Editing an antibody Fv against ECM15

The target is UPF0045 protein ECM15 from Eremothecium gossypii: MSKLHTLVDICMVPLGTSSPSVSDYVTKIEKRIRESHLKSTMHSFGTTIEGPWDEVMSLIGQLHEYSHELGYVRIHTEMRLGTRTDKQQTAQDKVDVVEKKLSDY

The starting Fv, with heavy (H:) and light (L:) chains each numbered sequentially, is: VH: QVELVQSGAEVKKPGESLKISCKGSGYTFTKYDIGWVRQAPGKGLEWMGIIFLLSGDTRYSPSFQGQVTISADKSISTAYLQWSSLKASDTAMYYCARTNEPYIVTALRYWGQGTLVTVSS VL: DIALTQPASVSGSPGQSITISCTGTSSDIGGFFSVSWYQQHPGKAPKLMIYEDSKRPSGVSNRFSGSKSGNTASLTISGLQAEDEADYYCSSRASKEVYLVFGGGTKLTVL

Co-folded model of the target and the binder:
Amino acid sequence: MSKLHTLVDICMVPLGTSSPSVSDYVTKIEKRIRESHLKSTMHSFGTTIEGPWDEVMSLIGQLHEYSHELGYVRIHTEMRLGTRTDKQQTAQDKVDVVEKKLSDY
Amino acid sequence: QVELVQSGAEVKKPGESLKISCKGSGYTFTKYDIGWVRQAPGKGLEWMGIIFLLSGDTRYSPSFQGQVTISADKSISTAYLQWSSLKASDTAMYYCARTNEPYIVTALRYWGQGTLVTVSS
Amino acid sequence: DIALTQPASVSGSPGQSITISCTGTSSDIGGFFSVSWYQQHPGKAPKLMIYEDSKRPSGVSNRFSGSKSGNTASLTISGLQAEDEADYYCSSRASKEVYLVFGGGTKLTVL
Repeated sequence: MSKLHTLVDICMVPLGTSSPSVSDYVTKIEKRIRESHLKSTMHSFGTTIEGPWDEVMSLIGQLHEYSHELGYVRIHTEMRLGTRTDKQQTAQDKVDVVEKKLSDY
Repeated sequence: QVELVQSGAEVKKPGESLKISCKGSGYTFTKYDIGWVRQAPGKGLEWMGIIFLLSGDTRYSPSFQGQVTISADKSISTAYLQWSSLKASDTAMYYCARTNEPYIVTALRYWGQGTLVTVSS
Repeated sequence: DIALTQPASVSGSPGQSITISCTGTSSDIGGFFSVSWYQQHPGKAPKLMIYEDSKRPSGVSNRFSGSKSGNTASLTISGLQAEDEADYYCSSRASKEVYLVFGGGTKLTVL
């Protein structure tokens, strides 16, 4: 069981559906993420989630199961995730570092 | 069978410290979160706070921030609620409860039997 | 912070249906956050009756149903029985923090 600090950006997409209700799906997924105890930030191309590896990966698995409970039979998830062991870094820390460096121009 | 067993009733005086326990069994202890709920005599339920058992992080309701400490010993599947200095107003029943889903904090599925804490001179 | 308002008491006769309301705000019940309901008999721990607005845990009678509309959640008990006499609490999550809020509770009396 890994407690490795994980920062992931995910985008979950139902496949093989002719339904116009993609925004309804995205809303239900975001609601479930926000009901978790993990820190998250929604943005235009997905949602950033952070926490221990095992919790993050388990939540993503739960989101897939939840998607199937909602009646979507095929789900494609794109993820960009990172870990590091030389210091703790949150999603906001990454943004703060870049903003600080930009202000030094 | 999922079970939460709490330590026994306590009779204390104001100013004394206290640590009560909640032992979980029948499930993987670190996959769920444990919350603490207070119920003063004849009153309703009050959320006190929660511990995320994998990370060890805690979150408190504003009314209890700085008033109690929530902790756990994962090696014995036990969560704790602790006061450094009890007040008479701490007289209440205290419940531990496990979340319904792993890492989702919206509902409390399994409850301990409660620990009655009486604080009087 | 967030207050969930329930009637202090409700009553019904055996066999009737009764509904207990729980009213919050758009930042809790009316927003993204799910509602749960708990039953508590005197001297006993609370028992989860409804989660995710309308789902029942295993072992909970289908006489219990939950719904949510706008800022109000409702628990409905059909076919009222003597053992349903208890206190009932709704709960929802505070929007920005990881903690729950309980309603003030409703005492159900079966006449």

All structures and binding changes here are computed predictions, not experimental observations.

Trial 1 makes H:E101S and H:Y103F in CDR-H3, with L:R93E and L:Y99V in CDR-L3. Predicted engagement with the target fades, so the starting design remains the running best. L:R93 originally hydrogen-bonds to the backbone of R34, E35 and S36 (target residues carry no prefix). Glutamate cannot donate those bonds and might repel E35, but the variant cannot be placed reliably enough to check this.

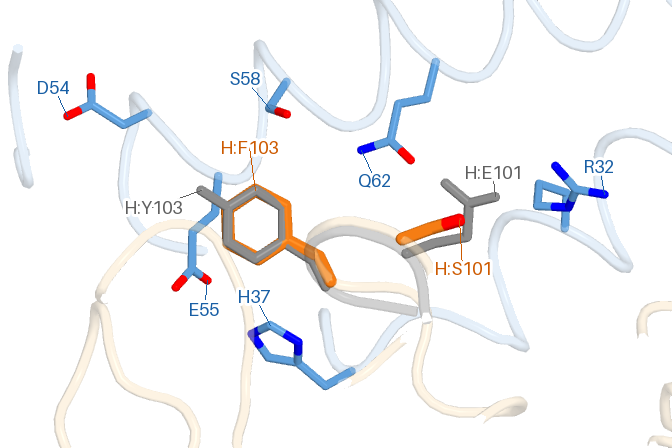
H:Y103F and H:E101S with target R32, H37, E55 and Q62; old side chains are gray, new ones orange and target residues blue. Throughout, dashed lines are the polar contacts of just the one model drawn; the discussion ignores those that don't recur across predictions.

Trial 2 pairs H:S55Y in CDR-H2 with H:E101L. Against the running best, predicted binding is stronger, and both edits are kept. The serine only grazes P52 and E55, whereas tyrosine packs against them and K3, and hydrogen-bonds to D54 and the S2 backbone. That extra reach probably explains the gain, since H:L101 stays as peripheral as the glutamate, though the edits are not separated.

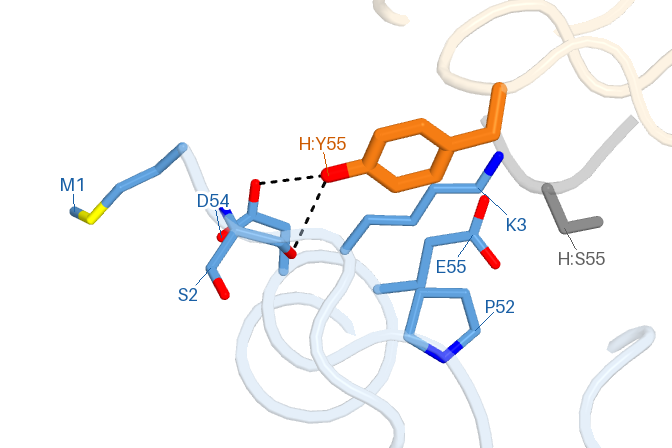
H:S55Y with target S2, K3, P52, D54 and E55.

Trial 3 makes L:F32G and L:F33L in CDR-L1. With these in place, predicted binding rises slightly, and both carry forward. By now L:F32 only brushes the target, so glycine gives up little, while L:L33 retains packing against E35 but not R34. Both rings seem dispensable, although the contacts do not explain the small gain.

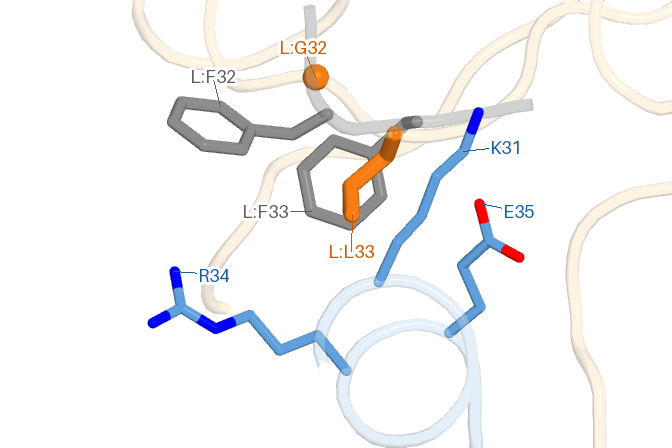
L:F33L and L:F32G with target K31, R34 and E35.

Trial 4 combines H:F52L in CDR-H2 with H:T99F in CDR-H3. In this model, they leave binding about the same, and neither is kept. Leucine rests against the target histidine H37 as phenylalanine does, and neither residue at H:99 holds a contact. H:D33 gains a hydrogen bond to H37 while H:Y55 loses those to S2 and D54, perhaps an even trade.

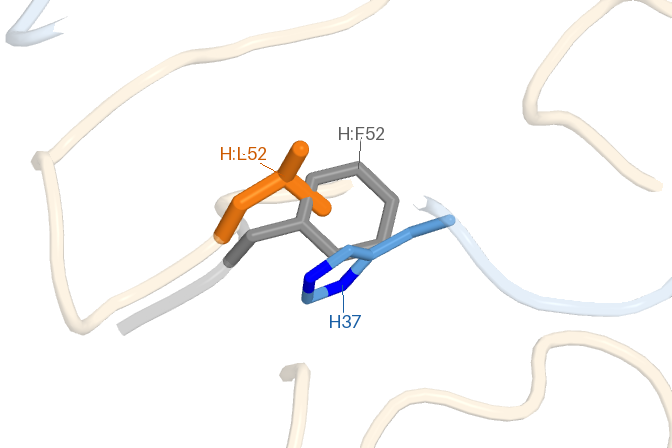
H:F52L with target H37, the old binder overlaid on the new pose.

Trial 5 brings together H:K31D in CDR-H1, H:F52L and H:L53P in CDR-H2, and L:Y99R. Predicted engagement intensifies, and all four join the running best. H:L52 now lies against E55 as well as H37, and H:D33 and H:D57 gain contacts with the histidine. The other edited residues make no lasting contact. Since H:F52L brings no gain alongside H:T99F, they may help indirectly, through loop shape or charge.

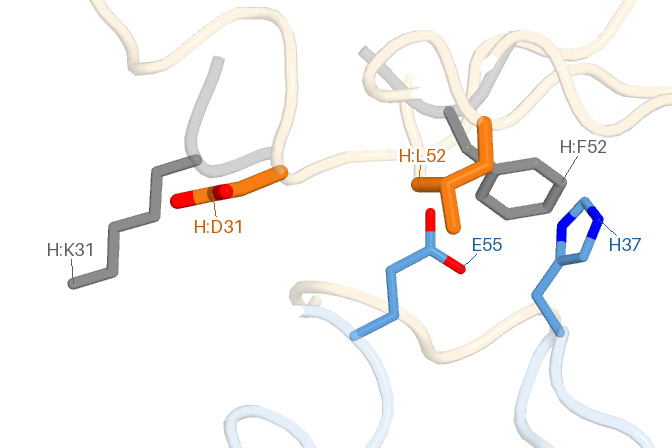
H:F52L and H:K31D with target H37 and E55.

Trial 6 puts H:P102T and H:I104E into CDR-H3. Predicted binding is far weaker than for the running best, and both are discarded. Beforehand, the H:P102 backbone bonds to Q62, and H:I104 nestles among R32, E35, S36 and Q62. No dependable placement emerges afterward; burying a carboxylate near E35 and loosening the loop are both plausible costs.

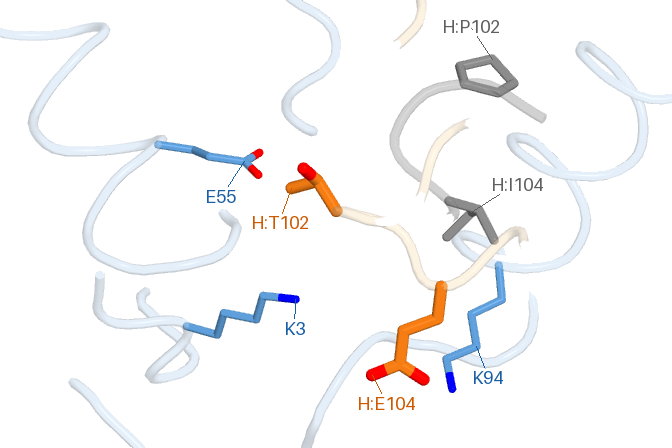
H:I104E and H:P102T with target K3, E55 and K94, the old binder overlaid on the new pose.

Trial 7 makes H:Y55M and H:D57S in CDR-H2. Modelled binding stays roughly level, and the running best stands. Methionine lacks tyrosine's hydrogen bonds but spreads across M1, K3, P52, D54 and E55. Serine trades a side-chain bond to H37 for one to E55. Covering this patch may therefore matter more than having a ring at H:55.

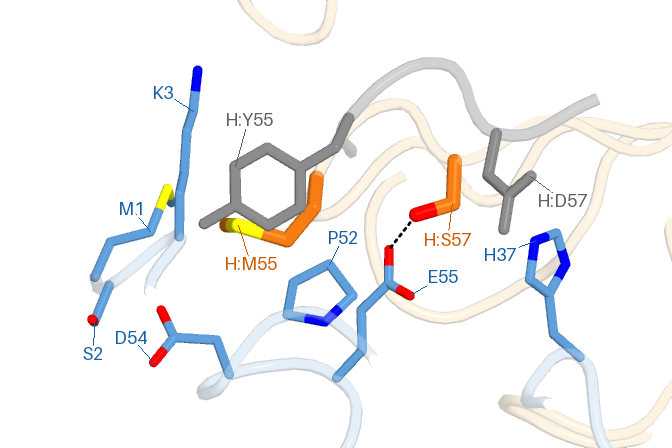
H:Y55M and H:D57S with target M1, K3, H37, P52, D54 and E55.

Trial 8 pairs H:Y103N with L:V98Y in CDR-L3. In this model, the Fv appears far worse at binding, and the pair is dropped. Asparagine preserves the backbone pairing with H37 and adds hydrogen bonds, but loses the ring's packing against E55 and S58. L:Y98 extends beyond H37 to L38 and K39. The lost packing may outweigh these additions, or the larger light-chain residue may fit poorly.

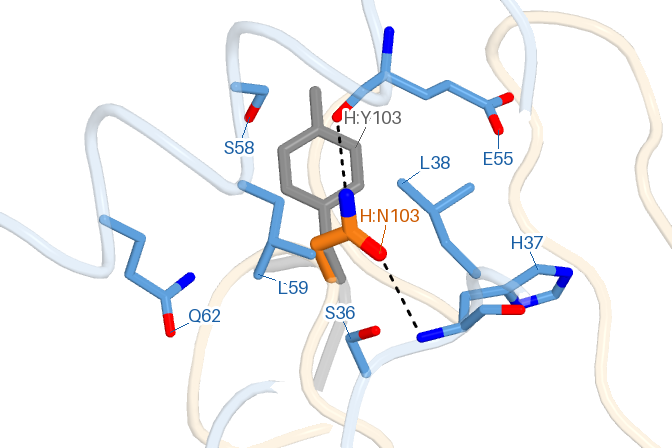
H:Y103N with target H37, E55 and S58.

Trial 9 introduces H:I50Y and H:L52R in CDR-H2. Engagement is predicted to fade, so neither is adopted. Tyrosine meets H37 more fully than isoleucine, and arginine forms a salt bridge with E55. However, H:Y55 loses its bonds to K3 and D54, and H:D33 its packing against H37, suggesting that the added bulk disturbs its neighbours.

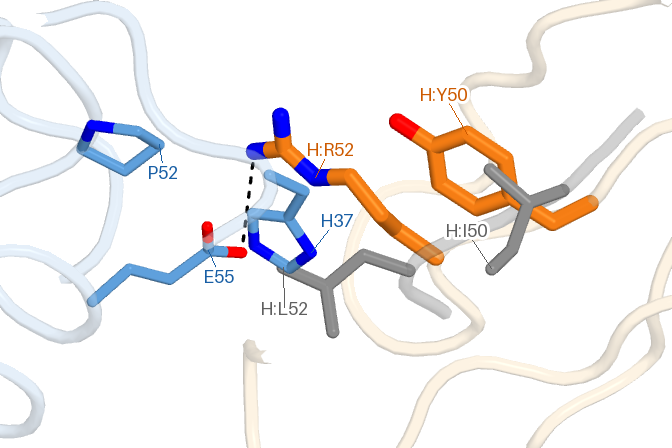
H:L52R and H:I50Y with target H37, P52 and E55.

Trial 10 combines H:L52F, L:G32Y, L:S34D and L:R93S. Compared with the running best, computed binding is far weaker, and the set is rejected. In CDR-L1, L:D34 pairs with R32 but puts negative charge beside E35, where serine had hydrogen-bonded. L:S93 bonds to E35 yet loses arginine's hold on the backbone from R34 to S36. The whole pose shifts, plausibly because this site is disrupted.

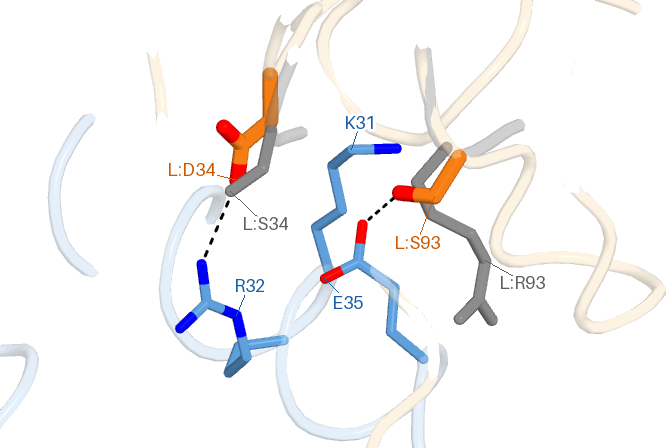
L:R93S and L:S34D with target K31, R32 and E35, the old binder overlaid on the new pose.

Trial 11 makes H:L52N, H:Y55N, H:L101Q and L:V98Q. With these amides in place, predicted binding falls steeply, and none is kept. H:N55 loses steady contact with the target, H:N52 retains H37 but not E55, and L:Q98 gives up valine's packing against H37. The common thread appears to be lost nonpolar surface.

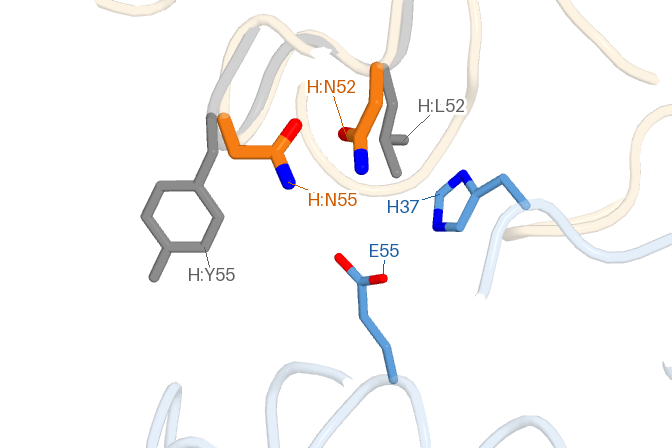
H:Y55N and H:L52N with target H37 and E55, the old binder overlaid on the new pose.

Trial 12 tries H:L54E and H:R59T in CDR-H2, with H:L101W and L:R93K. The model makes this a far poorer binder, and it is set aside. Glutamate replaces leucine's packing against M1 and E55 with a presumably repulsive charge beside D54 and E55. Threonine loses the bond to the H37 backbone, and lysine keeps only the R34 backbone bond, so positive charge alone does not reproduce arginine's contacts.

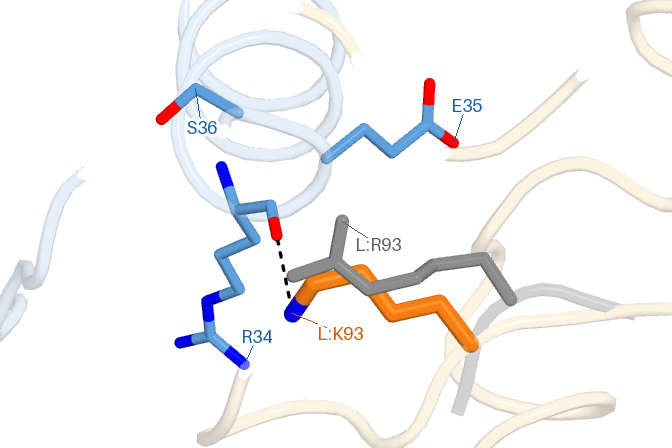
L:R93K with target R34, E35 and S36.

Trial 13 pairs H:T106H in CDR-H3 with L:R93W. The variant's expected engagement weakens, leaving the running best unchanged. Both new residues still lie against E35, but tryptophan bonds only to the R34 backbone, releasing E35 and S36. An indole NH probably cannot stand in for the spread of donors on a guanidinium group.

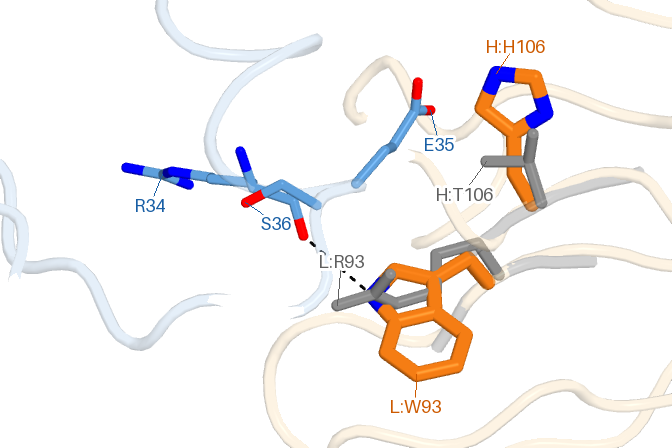
L:R93W and H:T106H with target R34, E35 and S36.

Trial 14 makes H:L52K and H:D57L. Predicted binding is weaker than for the running best, and both are dropped. Lysine packs much as leucine does, without gaining a salt bridge to E55. H:L57 still touches H37, but the aspartate's hydrogen bonds disappear, as does that from H:R59. The histidine seems to prefer some polar partners.

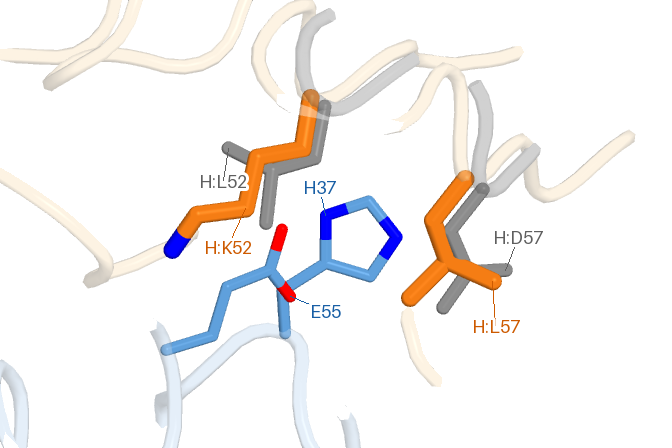
H:L52K and H:D57L with target H37 and E55.

Trial 15 combines H:I51S in CDR-H2 with L:L33Y. Computed binding falls, and neither carries forward. Tyrosine keeps R34 and E35 but loses the contact leucine now makes with K31. H:I51 hardly reaches the target, yet nearby H:L52 and H:D57 both lose packing in this variant, so the isoleucine may brace the loop.

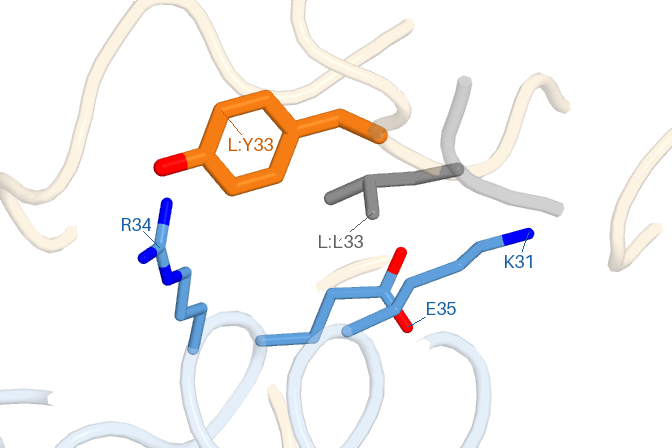
L:L33Y with target K31, R34 and E35.

Trial 16 pairs H:L52S with H:L101W. In this model, binding appears slightly worse, and the running best holds. Serine exchanges packing against H37 and E55 for a hydrogen bond to E55, which may partly compensate. Tryptophan, for all its size, only skims Q62.

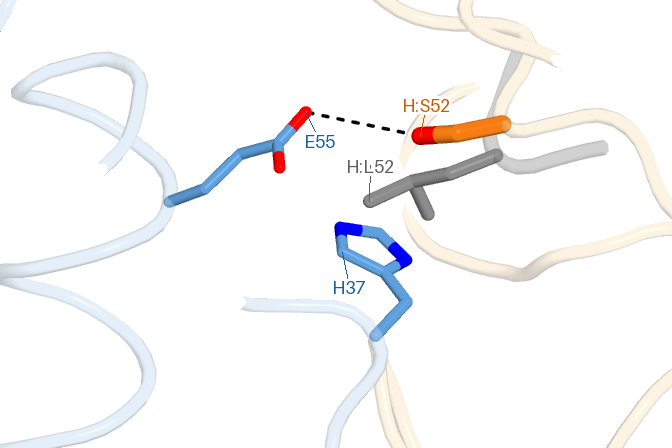
H:L52S with target H37 and E55.

Trial 17 makes H:L54F and H:P102N. Predicted engagement fades sharply, and both are discarded. Phenylalanine keeps M1 but loses E55, while asparagine retains the backbone bond to Q62 and adds another through its side chain. Framework H:K19 now meets target S103, suggesting altered docking. Both variants lacking H:P102 fare badly, so its rigidity may matter, though neither isolates it.

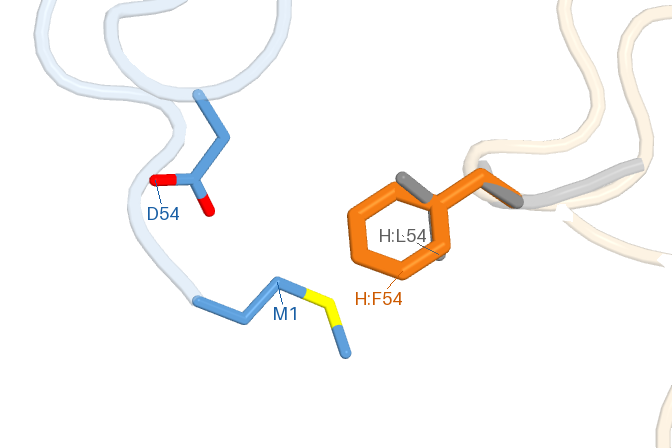
H:L54F with target M1 and D54, the old binder overlaid on the new pose.

The overall best comes from trial 5 and carries H:K31D, H:F52L, H:L53P, H:S55Y, H:E101L, L:F32G, L:F33L and L:Y99R. It has a confidently modelled interface and is predicted to bind far better than the start. Its sequence is: VH: QVELVQSGAEVKKPGESLKISCKGSGYTFTDYDIGWVRQAPGKGLEWMGIILPLYGDTRYSPSFQGQVTISADKSISTAYLQWSSLKASDTAMYYCARTNLPYIVTALRYWGQGTLVTVSS VL: DIALTQPASVSGSPGQSITISCTGTSSDIGGGLSVSWYQQHPGKAPKLMIYEDSKRPSGVSNRFSGSKSGNTASLTISGLQAEDEADYYCSSRASKEVRLVFGGGTKLTVL

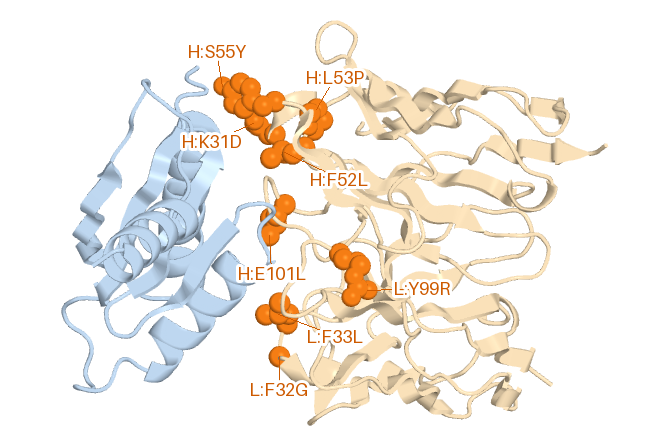
The final complex, with the target pale blue, the binder pale orange and side chains that differ from the start as orange spheres.

The predictions favor a binder that grips the target from R34 to H37. H:Y103 and H:V105 pair backbone to backbone with this stretch, while arginine at L:93 donates hydrogen bonds along it. H37 is best surrounded by compact hydrophobic residues, H:L52 and L:V98, together with polar H:D33, H:D57 and H:R59. CDR-H3 does best with proline at H:102, tyrosine at H:103 and isoleucine at H:104. Alongside it, L:L33, L:S34 and H:T106 meet E35, and L:E52 pairs with R32. The patch around K3, P52 and E55 suits a large packing residue at H:55, tyrosine or perhaps methionine, next to leucine at H:54.

The predictions disfavor acidic replacements at L:34, L:93, H:54 and H:104, which face target carboxylates, as well as extra bulk around H37 and small amides in place of the interface tyrosines. These preferences are inferred from grouped edits, but repeatedly a new hydrogen bond or salt bridge fails to make up for established contacts lost with it.